The target is a PIN domain-containing protein from Ligilactobacillus.

Target sequence: MAKVLVDTCVIVDILLNRQKFVDASYNAVSSLIRQGDTVYTTAKAMTDIFYIVHHSLHDNDKTKEVLLKLSKIYQILDTKKKDTLKAITSDVTDYEDAVMVETAISNEVDFILTRNIKDYRKAKIKIVSPADL

Starting nanobody, numbered sequentially along its chain: EVQLVESGGGLVQAGGSLRLSCAASGFDFSKSPMYWYRQAPGKQRVVVASIGAGGGTIYSNSVKGRFTISRDNAKNTVYLQMNSLKPEDTAVYYCARDKDKLDYGSLHWGQGTQVTVSS

All structures and binding changes here are computed predictions, not measurements.

The binder's G56, in CDR2, only grazes target N27. Is G56S likely to strengthen binding? Yes, likely, and this mutant becomes the template for further substitutions. Serine hydrogen bonds to target D23 and N27 through both side chain and backbone. Binder S50, A53 and G54 also gain bonds to this pair, although G52 loses one. The small hydroxyl group probably helps organize the loop against this polar patch.

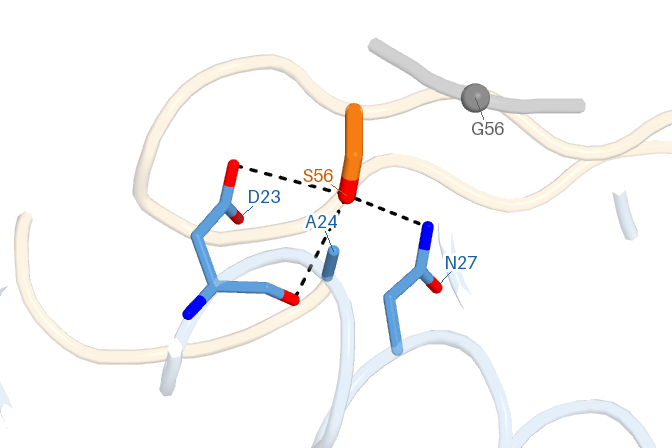
G56S near target D23, A24 and N27, with the old residue gray, the new one orange and the target blue. Throughout, dashed lines are the polar contacts of just the one model drawn; a bond that most other predictions lack is treated as absent in the text.

In CDR3, binder D98 hydrogen bonds to target Y26 and forms a salt bridge with target R34. Relative to the template, would D98K be expected to raise or lower binding? Lower it, most likely, and by a lot. No reliable bound structure emerges, but a positive lysine would plausibly repel the arginine that aspartate attracts.

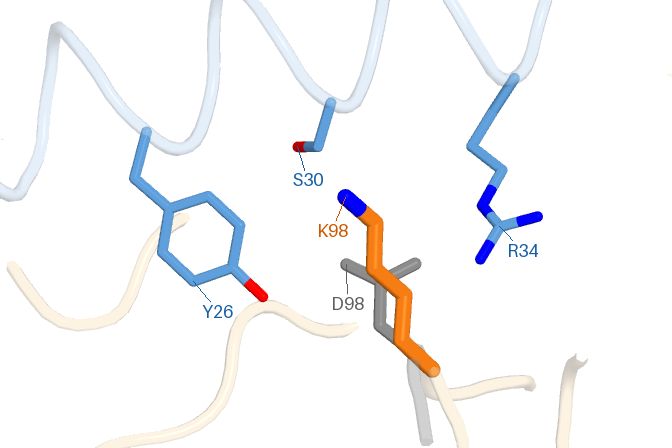
D98K laid onto the template's pose, beside target Y26, S30 and R34.

G54F+D98P replaces that same aspartate along with CDR2's G54, whose backbone bonds to target D23. Does this mutant weaken or strengthen the association? It greatly weakens the predicted association. F54 keeps the backbone bond and lies against target Q19, V22 and D23, but P98 loses the salt bridge and scarcely reaches target Y26. Elsewhere, binder D100 gains a salt bridge to target K69, while binder Y35 and S50 lose hydrogen bonds. Losing the acid at 98 is a plausible cause, though neither substitution is tested alone.

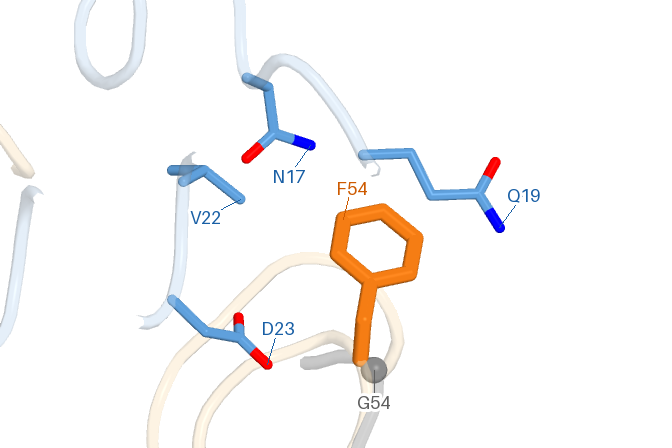
G54F near target N17, Q19, V22 and D23, with the old binder laid onto the new pose.

The binder's Y104, in CDR3, nestles among target Y26, S30, I33, R34 and I73. Would you expect Y104F to loosen the binder's hold? No, the modelled hold tightens, and this becomes the template. Phenylalanine keeps a backbone bond to target R34 and trades packing against that residue for contact with V29. This largely nonpolar site seems to suit a ring without a hydroxyl.

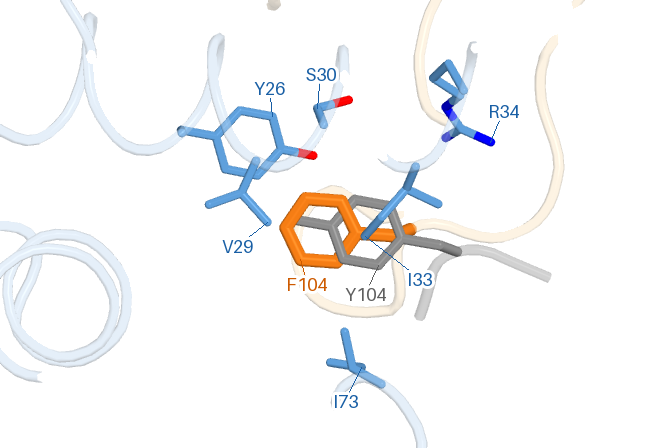
Y104F among target Y26, V29, S30, I33, R34 and I73.

Binder D98 still engages target Y26 and R34. Is D98E likely to strengthen binding? No, it is probably neutral, so the template keeps aspartate. Glutamate preserves the salt bridge and moves its hydrogen bond from target Y26 to S30, while binder F104 loses its backbone bond to target R34. With the charge retained, the gains and losses may cancel.

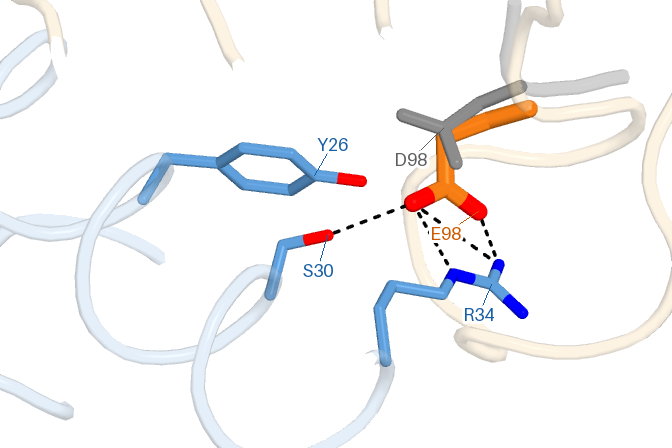
D98E beside target Y26, S30 and R34.

The ring of binder F104 touches target Y26, V29, S30, I33 and I73. Would F104Q be expected to raise or lower binding? Most likely lower it sharply. Glutamine still reaches target Y26 and I33 but gives up the other packing, and binder G105 loses its bond to target R34. A flexible, polar amide is presumably a poor filler for this hydrophobic site.

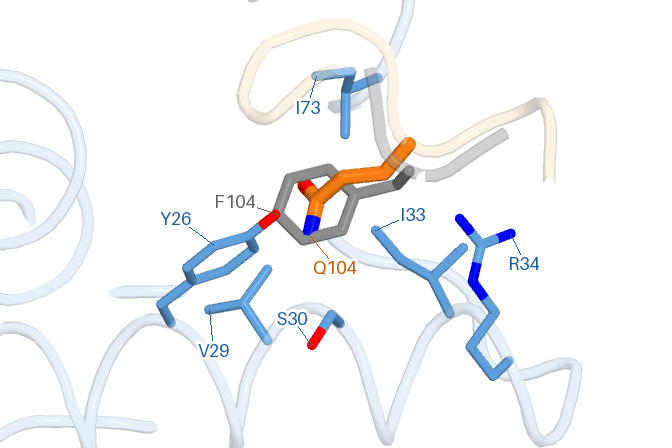
F104Q among target Y26, V29, S30, I33, R34 and I73.

Binder G52, in CDR2, makes only glancing contact with target D23 and N27. Does G52T weaken or strengthen the association? It is predicted to weaken it severely. The mutant cannot be placed on the target with confidence, so contacts offer no explanation. Perhaps the loop lacks room for a branched side chain or needs glycine's backbone freedom.

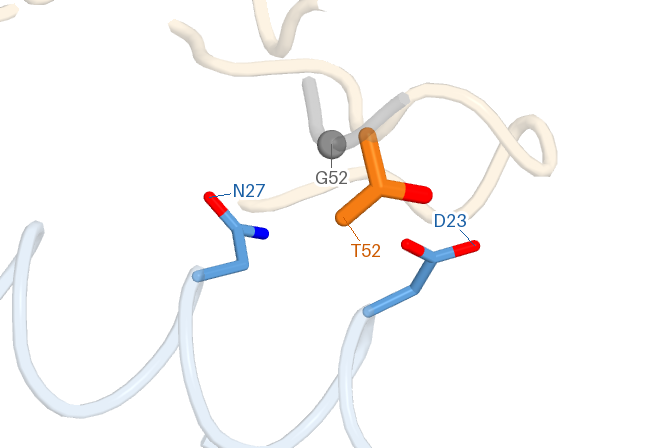
G52T near target D23 and N27.

Further along CDR2, I58 rests on target N27, A28, S31 and L133. Would you expect I58L to loosen the hold? Yes, the computed hold loosens. Leucine loses target S31 while keeping the other contacts. The two side chains are the same size, so the position of the branch probably matters.

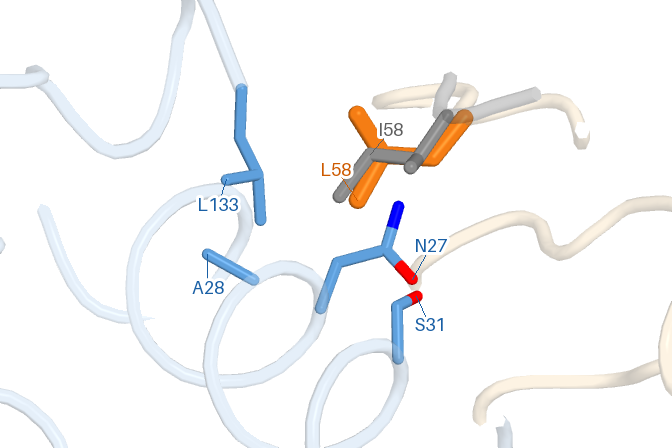
I58L against target N27, A28, S31 and L133.

The backbone of binder G105, in CDR3, hydrogen bonds to target R34. Is G105A likely to strengthen binding? No, it probably weakens it. Alanine makes no lasting target contact, and neighboring F104 loses touch with target V29. The added methyl may shift the loop enough to disturb both interactions.

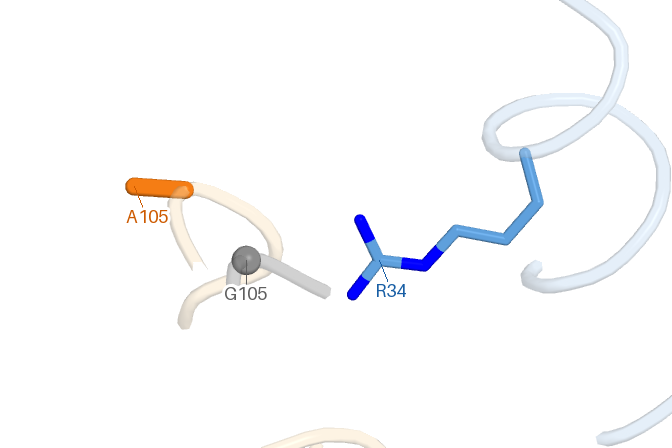
G105A beside target R34.

In the template, CDR3's K101 leans on target Y26 and bonds to it through the backbone. Would K101P be expected to raise or lower binding? Neither; it would likely leave binding about the same, and lysine stays. Proline keeps both contacts, which suggests that the positive charge adds little in this template.

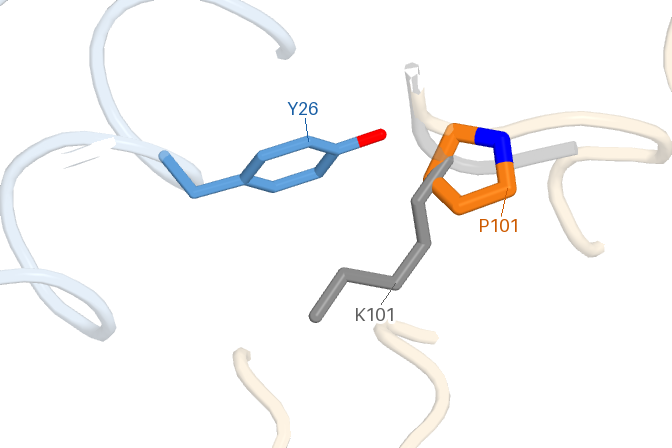
K101P beside target Y26.

Binder S56 uses both its hydroxyl and its backbone to bond with target D23 and N27. Does S56P weaken or strengthen the association? The prediction is a large weakening, with no dependable bound arrangement. Proline has neither a hydroxyl nor a backbone NH, and it restricts the loop's shape, so it probably dismantles the network that serine supports.

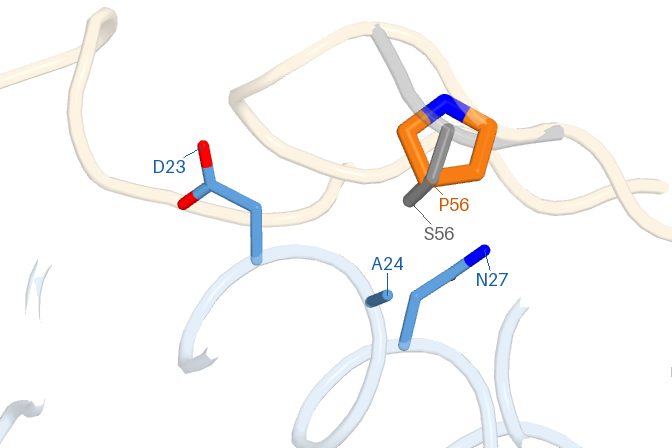
S56P near target D23, A24 and N27.

Binder F104 spans the site from target Y26 and V29 to I33 and I73. Would you expect F104L to loosen the hold? Yes, it is predicted to loosen, though less than with glutamine. Leucine retains target S30, I33 and I73 but misses Y26 and V29, and binder G105 again loses its bond. Being hydrophobic appears to meet only part of the need, with a broad, flat ring filling the space better.

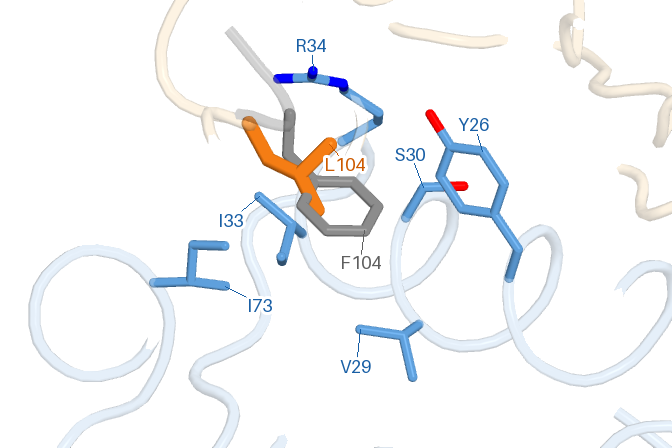
F104L among target Y26, V29, S30, I33, R34 and I73.

In CDR1, binder P33 sits against target Y26. Is P33L likely to strengthen binding? Yes, likely, and the mutant becomes the template. Leucine touches both Y26 and N27 of the target. Binder Y35 also gains packing against target R34, and binder K101 a hydrogen bond to target N17. The longer side chain probably covers the helix surface more fully.

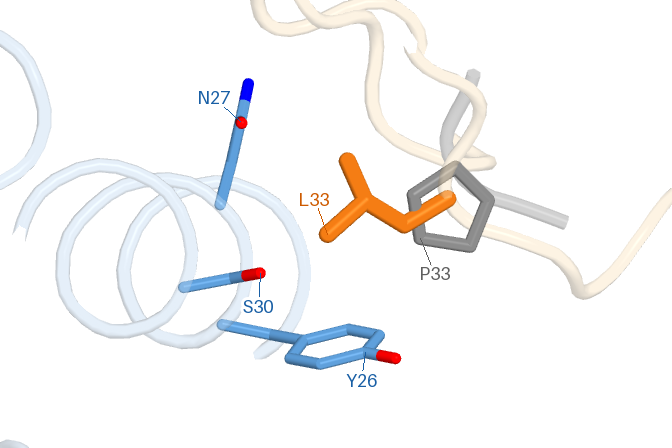
P33L beside target Y26, N27 and S30.

Binder G55, in CDR2, makes a backbone bond to target D23, while binder D98 holds target Y26 and R34. Relative to the template, would G55R+D98E be expected to raise or lower binding? Raise it, most likely, and both substitutions enter the template. R55 keeps the backbone bond without forming a salt bridge. E98 pairs with target R34, rests on Y26 and bonds to S30, while binder Y35 gains bonds to the backbone of target S30 and S31. D98E alone is neutral on an earlier template and G55R is never tested alone, so the gain cannot be assigned to either.

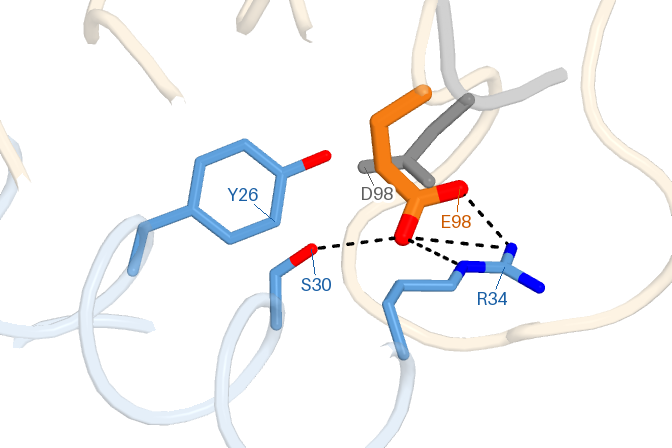
D98E from the G55R+D98E mutant, beside target Y26, S30 and R34.

The binder's S50, in CDR2, hydrogen bonds to target N27 and S31. Does S50A weaken or strengthen the association? It weakens the modelled association greatly, leaving no trustworthy picture of the complex. Alanine differs only in lacking the hydroxyl, which points to those hydrogen bonds as an important anchor.

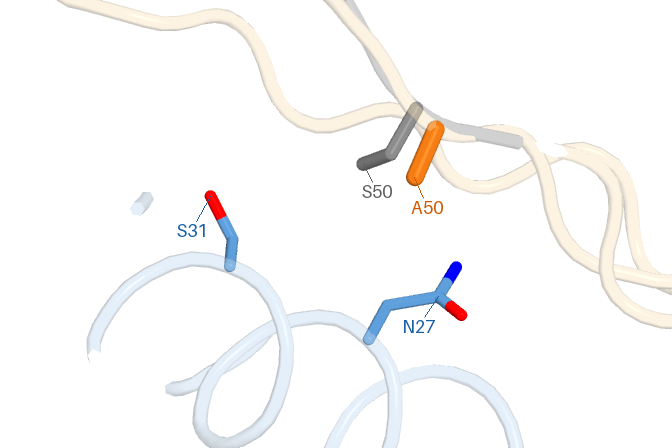
S50A near target N27 and S31.

Binder K101 now lies against target I14 and Y26 and hydrogen bonds to N17. Would you expect K101S to loosen the hold? Yes, the predicted hold loosens, so lysine remains. Serine has no persistent contact with the target. Since proline keeps its grip on target Y26 and is tolerated in an earlier template, lost contact may matter more here than lost charge.

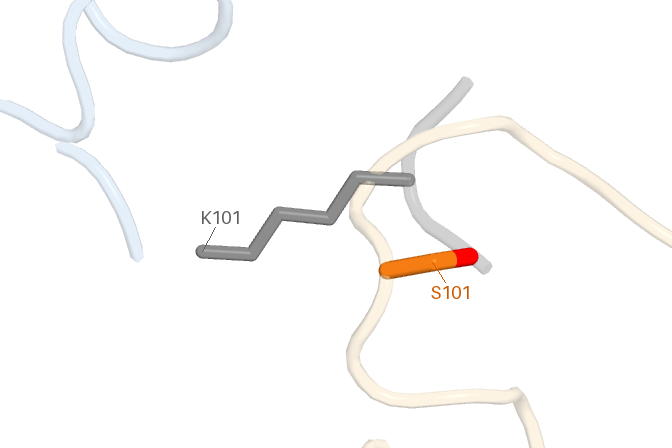
K101S with the old binder laid onto the new pose and no target residue close enough to draw.

The best design overall carries P33L+G55R+G56S+D98E+Y104F. It is predicted to bind far better than the starting nanobody, and its interface is modelled with confidence.

Final sequence: EVQLVESGGGLVQAGGSLRLSCAASGFDFSKSLMYWYRQAPGKQRVVVASIGAGRSTIYSNSVKGRFTISRDNAKNTVYLQMNSLKPEDTAVYYCAREKDKLDFGSLHWGQGTQVTVSS

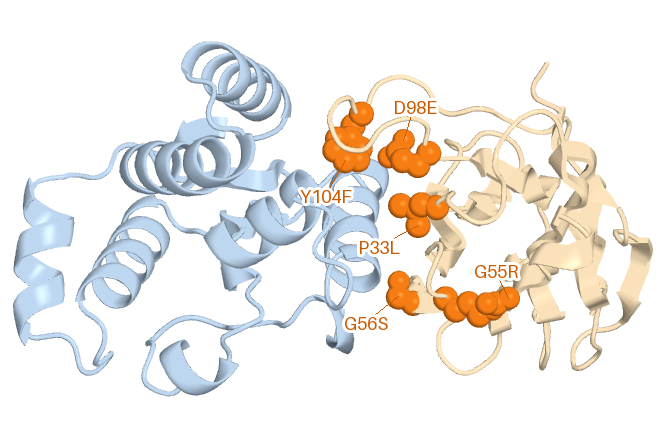
The whole final complex, with the target pale blue, the binder pale orange and side chains that differ from the start as orange spheres.

The predictions favor a binder that follows the target's helical surface from D23 to R34 and matches its changing chemistry. Opposite target D23, N27 and S31, they favor small hydroxyl-bearing side chains, with serine at binder positions 50 and 56 supported by CDR2 backbone bonds. Beside this network, leucine at binder position 33 and isoleucine at 58 supply the preferred nonpolar packing.

In CDR3, they favor an acid at 98 to pair with target R34. Aspartate and glutamate both serve, and the best design combines glutamate with arginine at binder position 55. Phenylalanine is the best side chain tried at 104, where it meets target Y26, I33 and I73. Binder position 101 seems to need a residue that stays in contact with target Y26.

The predictions argue against a positive charge at binder position 98, against removing the hydroxyl at 50, and against proline at 56 or serine at 101. They also disfavor exchanging the ring at 104 for glutamine or leucine. The binder's glycines at 52 and 105 are best left alone, since even the small replacements tried there reduce predicted binding.